# Refining an antibody Fv against a Streptomyces NTF2 family protein

The target is a nuclear transport factor 2 family protein from an unclassified Streptomyces.

Target (residues written without a prefix): MDPTDTVEGRTDFIERGVETTKTRDVEAYGKLIADDLQYEDVASGTVLEGKEAFLDYYRGWLRTFPDFEMTTFASAITSEMAAVPWVITATFGDPLPGLSPEVPRGSRVTLKGISTVEFAKGDLISAIKEYYVVAEVAPPAS

Starting Fv (heavy chain H: and light chain L:, each numbered sequentially): VH: EVQLVESGGGLIQPGGSLRLSCAASGLDLSLYNMHWVRQAPGKGLEWVSVLIVYGKNKYADSVKGRFTISRNNSKNTLYLQMNSLRAEDTAIYYCARNFLFSLGSWGQGTLVTVSS VL: DIQMTQSPSSVSASVGDRVTITCRASQGFIGNFAWYQQKPGKAPQLLIYAASTLYSGVPPRFSGSGSGTDFTLTITSLQPEDFASYYCQQHQGGGVLTFGGGTKVEIK

Computed backbone of the complex, before any changes:
């Protein structure tokens, strides 16, 4: 059995993936996902098929939330999938198609959610689903 | 200022077709999920359809298969094609823009009356 | 399918009264909940989004609360311009919305 396909290997992979997300390095993130990645934002209804469609969307997301901070919590992990609870705080920057809140630029937001991932063979993600709400919106001082 | 202006409503016989338009100004429709919501005379609000920027459009069960939501980005205009119209489709139809899973900007509405 | 039960269907009230309107969802889907005001002959207007956040320009006598399946809109001191119909709305996921049946607030 490939060591990366065990629960221990998957746990290490998820921890590295979370840290990679925090670096905002799109090329590094691209090495974690399969060419045929399936992505769904379950809240907004956004569905993206394939790595390049997802990475283009992710570049937009980084412009929308240039300063995001993510905290993760205890995850559920099996050899086939993981569920990773999180909280994101950020300041609104550029609009993102499909998720373009019309809050003033500079507004602080808190998102709370859980991401599920399905593993491909090795250290690759084959599917991502994101479930979340907007927990708080604080506009800038006028 | 964001403005949404619906047009294309009118009187039509059952089984007929109409196409509603929603012209947008002050926003780029290609950036937003857009909705149609209707209100029968003297009744409450009923969600009809959403156009999803990246993904499949969605429809209320009551209109699925008969109505089609679409847009023309070069005209900055949202459409609702309504086929096989029924008396229960009589309503004011509003277009509205998604705002954090709510509806932040609404048009004035256009009346569709389905009657023989 | 999610059904929204909004109550009361109408209320008669005087200027200065406290008015409370409730919505209950048949199933819990967390978070993205809104309230709208509609005056006769006009389109609805957003009052509250994300359950408790006031939309821009909404006076502070309006407040929203609740979580899970139970949500409340409160008007703490009713004003003449508040006589209108009110609707709750839940986001079911995937862009699908569901509205409550509405509450008409009338002058006593």
């Amino acid at each position: 059995m490939d060591p990366t396909d065990t629960v221990e290997g998957r746990t290490d992979f998820i921890e590295r993936g979370v840290e990679t997300t925090k670096t905002r390095d799109v090329e590094a993130y691209g090495k974690l996902i399969a060419d045929d990645l399936q992505y769904e934002d379950v809240a907004s209804g956004t569905v993206l098929e394939g790595k390049e469609a997802f990475l283009d969307y992710y570049r937009g997301w980084l412009r929308t939330f240039p300063d995001f901070e993510m905290t993760t919590f205890a995850s559920a992990i099996t050899s086939e999938m993981a569920a990773v609870p999180w909280v994101i705080t950020a300041t609104f920057g550029d609009p993102l198609p499909g998720l373009s809140p019309e809050v003033p630029r500079g507004s602080r937001v808190t998102l709370k959610g859980i991401s599920t991932v399905e593993f491909a063979k090795g250290d690759l993600i084959s599917a991502i689903k994101e479930y979340y709400v907007v927990a708080e919106v604080a506009p800038p001082a006028s | 200022e964001v403005q949404l202006v619906e047009s294309g409503g009118g009187l039509i016989q059952p089984g007929g077709s109409l196409r509603l338009s929603c012209a947008a100004s002050g926003l780029d429709l290609s950036l937003y999920n857009m909705h149609w919501v209707r209100q029968a005379p003297g009744k409450g609000l009923e969600w009809v359809s959403v156009l999803i920027v990246y993904g499949k459009n969605k429809y209320a069960d009551s209109v699925k298969g008969r109505f089609t939501i679409s847009r023309n980005n070069s005209k900055n205009t949202l459409y609702l094609q309504m086929n096989s119209l029924r008396a229960e489709d009589t309503a004011i139809y509003y277009c509205a823009r998604n705002f954090l899973f709510s509806l932040g900007s609404w048009g004035q509405g256009t009346l569709v009356t389905v009657s023989s | 399918d999610i059904q929204m039960t909004q109550s009361p269907s109408s209320v008669s009230a005087s200027v200065g009264d406290r008015v409370t309107i409730t919505c209950r969802a048949s199933q819990g889907f967390i978070g993205n909940f809104a309230w709208y005001q509609q005056k006769p002959g006009k389109a609805p207007q957003l009052l509250i989004y994300a359950a408790s956040t006031l939309y821009s320009g909404v006076p502070p006598r309006f407040s929203g609360s609740g979580s899970g399946t139970d949500f409340t809109l409160t008007i703490t001191s009713l004003q003449p311009e508040d006589f209108a119909s009110y609707y709750c709305q839940q986001h079911q996921g995937g862009g699908v919305l569901t509205f409550g049946g509405g509450t008409k607030v009338e002058i006593k």

Every structure and effect on binding here is a computed prediction, not a measurement.

## 1. H:G55V/H:F99V/L:I30G

Problem: Is complex formation favoured or disfavoured by H:G55V/H:F99V/L:I30G?

Solution: Strongly disfavoured, in the prediction. In the starting design, H:F99 of CDR-H3 rests against E102 and V103, while H:G55 grazes G45 and V47, and L:I30 grazes V133. The variant has no reliable bound structure. Valine may be too short to replace the ring, or too bulky to replace glycine, but these effects cannot be separated.

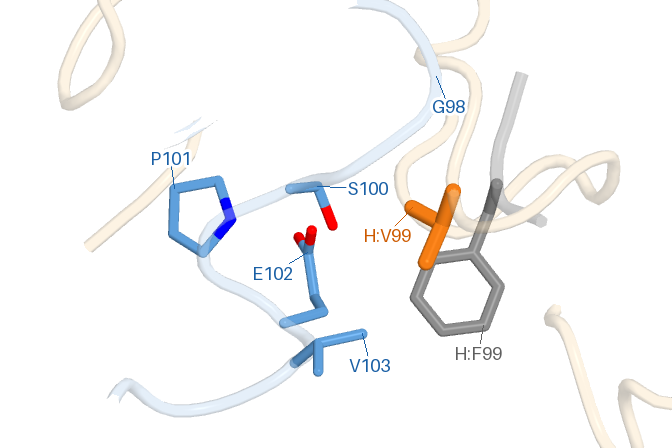
H:F99V near P101, E102 and V103, with the old side chain gray, the new one orange and target residues blue. The close-ups each come from a single predicted structure, whose polar contacts are dashed; the discussion ignores those that don't recur across predictions.

## 2. H:V53P/H:R97K/H:F101V

Problem: Does H:V53P/H:R97K/H:F101V strengthen or weaken the complex?

Solution: It weakens the predicted complex. Beforehand, H:V53 leans on G98, H:R97 forms a salt bridge with E102, and H:F101 nestles among A43, S44, Y132 and V134. Afterwards, the Fv's placement is uncertain. Lysine preserves the charge, so the lost ring and the proline's constraint on CDR-H2 are plausible suspects.

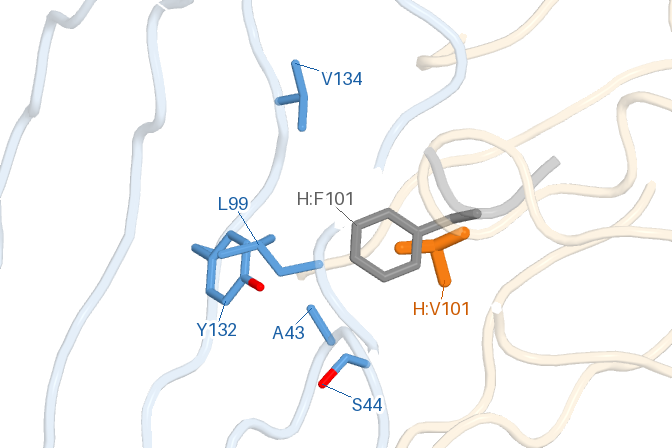
H:F101V among target residues A43, S44, Y132 and V134.

## 3. H:Y54F/H:G55Q/L:N32L

Problem: What is your call on H:Y54F/H:G55Q/L:N32L: keep, cut or indifferent?

Solution: Cut; predicted binding worsens sharply. H:Y54 lies against T46, L48, Y57 and P97, and its backbone hydrogen-bonds to that of V47. L:N32 only brushes V133 and V134. The new contacts cannot be trusted. Phenylalanine removes just a hydroxyl, whereas glutamine at H:55 might distort the loop beside that backbone bond.

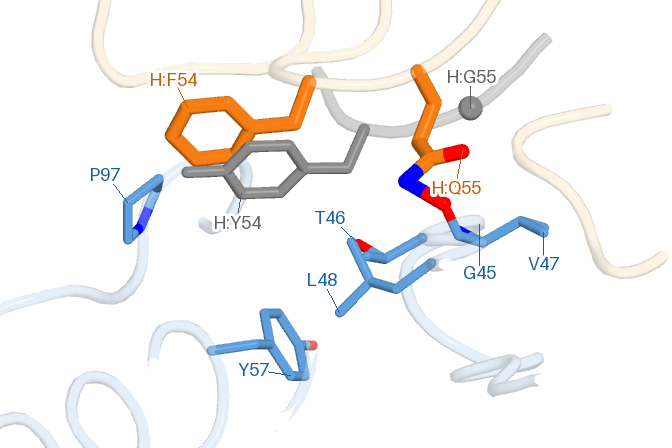
H:Y54F/H:G55Q beside target residues G45 to L48, Y57 and P97.

## 4. H:R97K/H:F101W/L:N32L

Problem: Does H:R97K/H:F101W/L:N32L favour or disfavour complex formation?

Solution: It is predicted to disfavour it heavily. Tryptophan may overfill the space H:F101 occupies between A43 and Y132. Lysine also shortens the side chain reaching E102, and leucine removes a polar group near V134. No dependable arrangement emerges to show which matters.

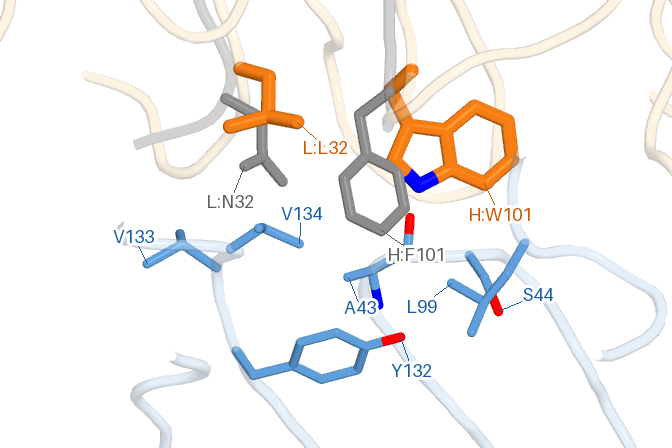
H:F101W/L:N32L near target residues A43, S44 and Y132 to V134.

## 5. H:L31V/H:Y32H/L:H91F

Problem: Is the complex stronger or weaker with H:L31V/H:Y32H/L:H91F?

Solution: Weaker, as modelled. H:V31 retains the backbone bond to G98 but no longer reaches P97. H:H32 sits against P101, giving up the tyrosine's hydrogen bond to E102. L:F91 still touches A43 but cannot hydrogen-bond to its backbone as histidine does. Elsewhere, H:F101 gains L99 and H:V53 loses G98. The new packing apparently fails to repay the losses.

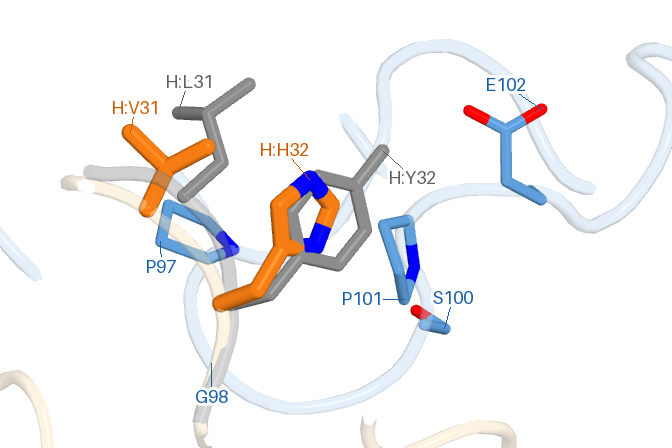
H:L31V/H:Y32H along the target loop bearing P97, G98, P101 and E102.

## 6. H:F101Y

Problem: Should we keep H:F101Y, cut it, or remain indifferent?

Solution: Cut it; computed binding worsens. The only addition is a hydroxyl on the ring lodged among A43, S44, Y132 and V134. An enclosed hydroxyl needs room and a partner, which this design may not supply. The variant's structure is too uncertain to confirm that.

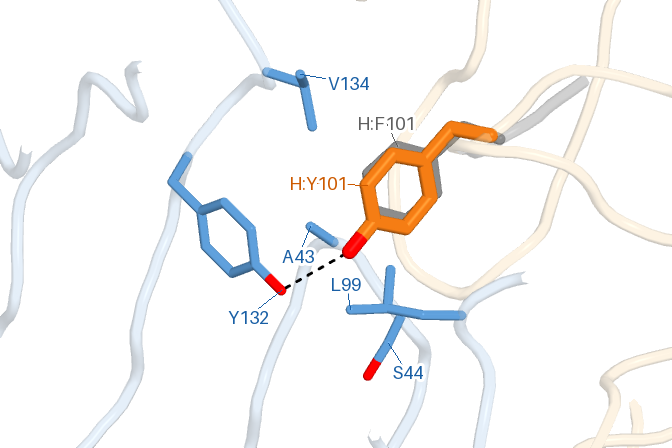
H:F101Y with target residues A43, S44, L99, Y132 and V134.

## 7. H:Y32D/L:T53I/L:G94N

Problem: Is association favoured or disfavoured by H:Y32D/L:T53I/L:G94N?

Solution: Neither; predicted association is about the same. L:N94 gains a hydrogen bond to E40 and holds the backbone bond to V42, but loses the one to A43. H:D32 trades the E102 bond for contact with P101. L:I53 meets E136, where threonine only skims V137. Nearby, H:R97 reaches P101, H:N98 bonds to S100 and H:L100 meets V134. Gains and losses seem to cancel, and the starting design stays.

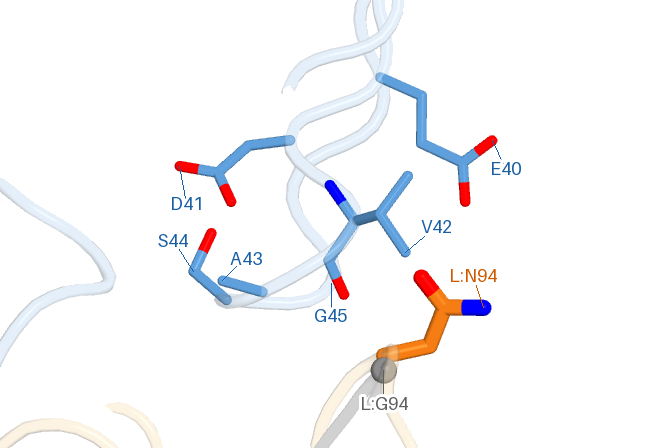
L:G94N beside target residues E40 to G45.

## 8. H:L31V/H:V53T/L:G93A

Problem: Does H:L31V/H:V53T/L:G93A strengthen or weaken the complex?

Solution: Neither, by prediction. H:V31 loses P97 while preserving its backbone bond to G98, and H:T53 lets go of G98. L:A93, like glycine, scarcely meets V42 and A43. L:G94 drops its bond to A43, while H:F101 picks up L99. The lost contacts appear dispensable or compensated, and nothing carries forward.

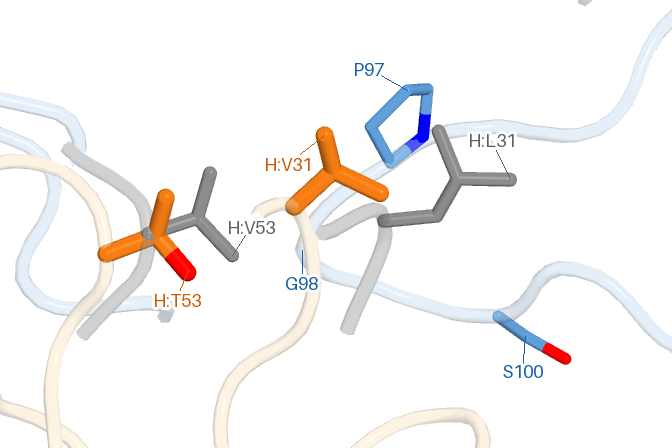
H:L31V/H:V53T near target residues P97, G98 and S100.

## 9. H:I52P/L:F33L/L:Y55H

Problem: Keep, cut or indifferent for H:I52P/L:F33L/L:Y55H?

Solution: Cut; expected binding is far worse. H:I52 lightly touches S44, G45 and T46, and neither light-chain residue steadily contacts the target. With no credible new pose, contacts explain little. Proline may bend CDR-H2, or the light-chain changes may disturb the support beneath the loops.

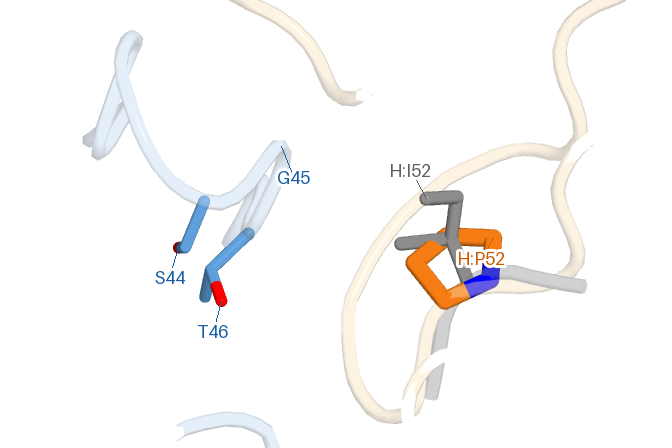
H:I52P facing target residues S44, G45 and T46.

## 10. H:G55P

Problem: Is complex formation favoured or disfavoured by H:G55P?

Solution: Disfavoured, as computed. Glycine hardly touches G45 and V47, yet with proline the Fv finds no convincing position. The variants carrying valine or glutamine here also fare badly. Although only proline is tested alone, the pattern suggests this turn needs glycine's small size or backbone freedom.

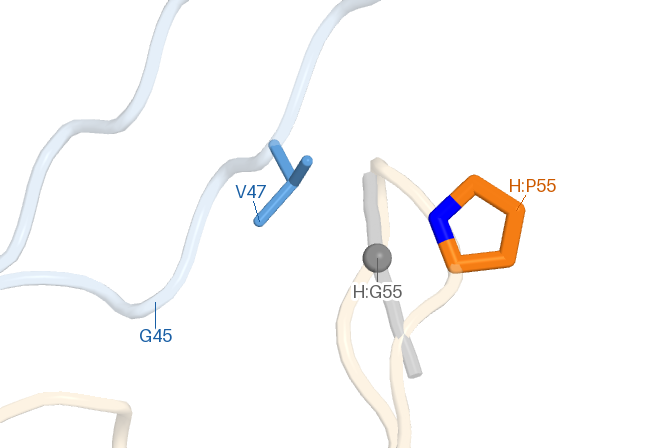
H:G55P next to target residues G45 and V47.

## 11. H:Y54R/H:F101Y/L:G94R

Problem: Does H:Y54R/H:F101Y/L:G94R strengthen or weaken the complex?

Solution: It strengthens the predicted complex, giving a new best design so far. L:R94 retains the backbone bonds to V42 and A43, lies along V42 and G45, and forms a salt bridge with E40, despite the nearby positive charge of K129. H:Y101 keeps the ring's contacts and hydrogen-bonds to Y132. H:R54 surrenders the tyrosine's packing but preserves the V47 backbone bond. Since H:F101Y alone is unfavourable, its companions presumably either outweigh its cost or help accommodate the hydroxyl.

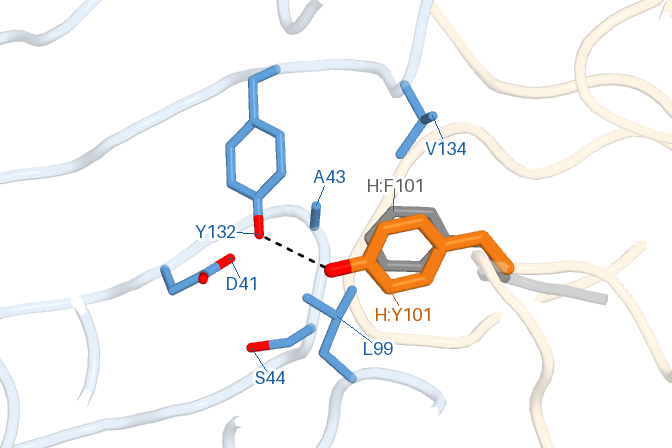
H:F101Y amid target residues D41, A43, S44, Y132 and V134.

## 12. H:R54S/L:Y55Q/L:R94I

Problem: How would you call H:R54S/L:Y55Q/L:R94I: keep, cut or indifferent?

Solution: Cut; modelled binding falls far below that of variant 11. Isoleucine cannot reproduce the salt bridge from L:R94 to E40, and its branching may hinder the backbone bonds to V42 and A43. L:Y55, which hydrogen-bonds to E102 in the best design so far, also changes, as does H:R54 beside V47. The resulting pose is unreliable, so blame remains unassigned.

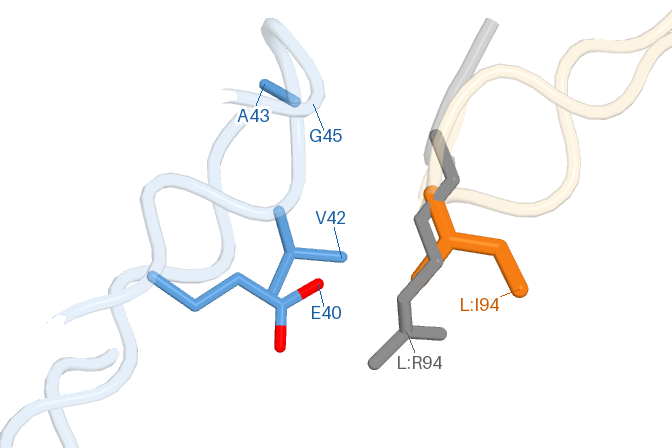
L:R94I near target residues E40, V42, A43 and G45.

## 13. H:R97S

Problem: Does H:R97S favour or disfavour complex formation?

Solution: It favours predicted formation over variant 11 and carries forward. Arginine at the base of CDR-H3 rests on E102 and forms a salt bridge with it, while serine makes no lasting target contact. The contacts do not explain the gain. Perhaps a small residue lets the loop settle, or avoids the cost of partly burying a charge; lysine, tried earlier, would offer neither benefit.

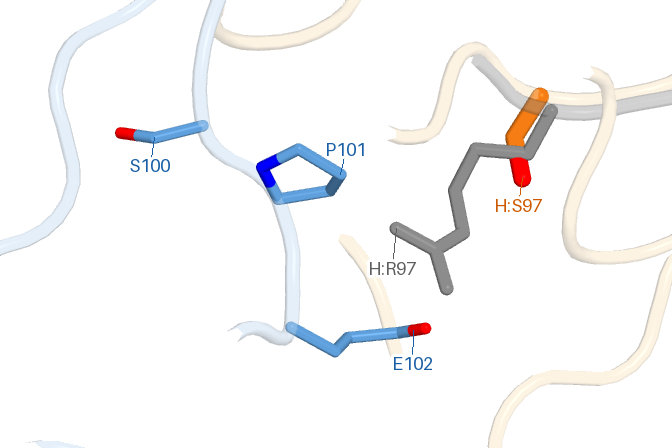
H:R97S with target residues S100, P101 and E102.

## 14. H:Y32F/H:R54I/L:N32S

Problem: Is the complex strengthened or weakened by H:Y32F/H:R54I/L:N32S?

Solution: Strengthened, in the prediction, relative to variant 13, and all three substitutions stay. H:I54 keeps the V47 backbone bond and rests on T46, whereas the arginine by now touches L48. H:F32 meets P101 just as the tyrosine does in variant 13. L:S32 loses the asparagine's bond to the V134 backbone, but its neighbours engage: L:F29 with V133, L:I30 with A43, and L:G31 through a backbone bond with Y132. The smaller serine may let CDR-L1 approach more closely, though no substitution is isolated.

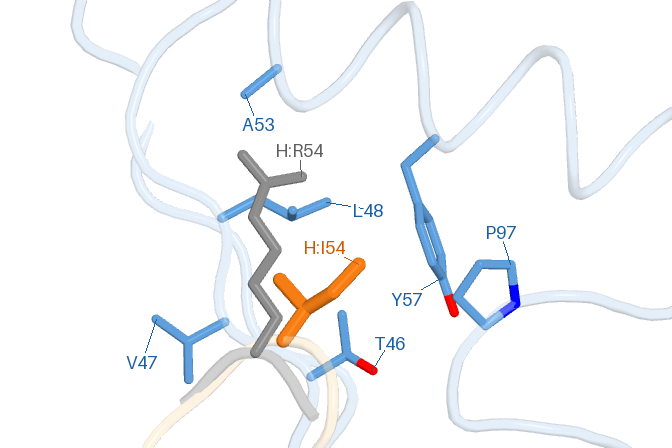
H:R54I beside target residues T46, V47, L48 and Y57.

## What the target wants

Variant 14 is best overall, with predicted binding far better than the start. It carries H:Y32F/H:Y54I/H:R97S/H:F101Y/L:N32S/L:G94R.

Final sequence: VH: EVQLVESGGGLIQPGGSLRLSCAASGLDLSLFNMHWVRQAPGKGLEWVSVLIVIGKNKYADSVKGRFTISRNNSKNTLYLQMNSLRAEDTAIYYCASNFLYSLGSWGQGTLVTVSS VL: DIQMTQSPSSVSASVGDRVTITCRASQGFIGSFAWYQQKPGKAPQLLIYAASTLYSGVPPRFSGSGSGTDFTLTITSLQPEDFASYYCQQHQGRGVLTFGGGTKVEIK

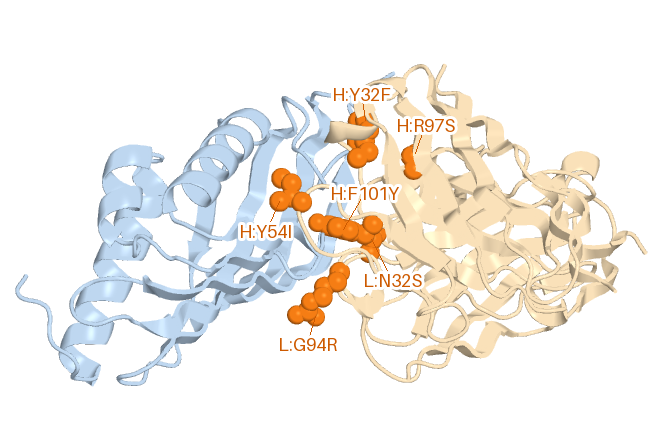
The final complex, with the target pale blue, the binder pale orange and side chains that differ from the start as orange spheres.

The predictions favour a binder that pairs with the target's backbone: H:L31 with G98, H:I54 with V47, L:G31 with Y132 and V134, and L:R94 with V42 and A43. The polar side chains of H:N33 and L:H91 bond to target backbone too.

Around these bonds, the favoured design places an aromatic ring at H:101 among A43, S44, L99, Y132 and V134, and hydrophobic side chains at H:32, H:99 and H:100 along P101 to V103. It has arginine at L:94 facing E40, and small residues at H:97 and L:32. Of the retained substitutions, only H:R97S is shown to help predicted binding on its own.

The predictions argue against replacing H:G55 and against adding the H:101 hydroxyl alone. More tentatively, since these changes come in combinations, they discourage proline at H:52 or H:53, valine at H:99, valine or tryptophan at H:101, leucine at L:32 and isoleucine at L:94.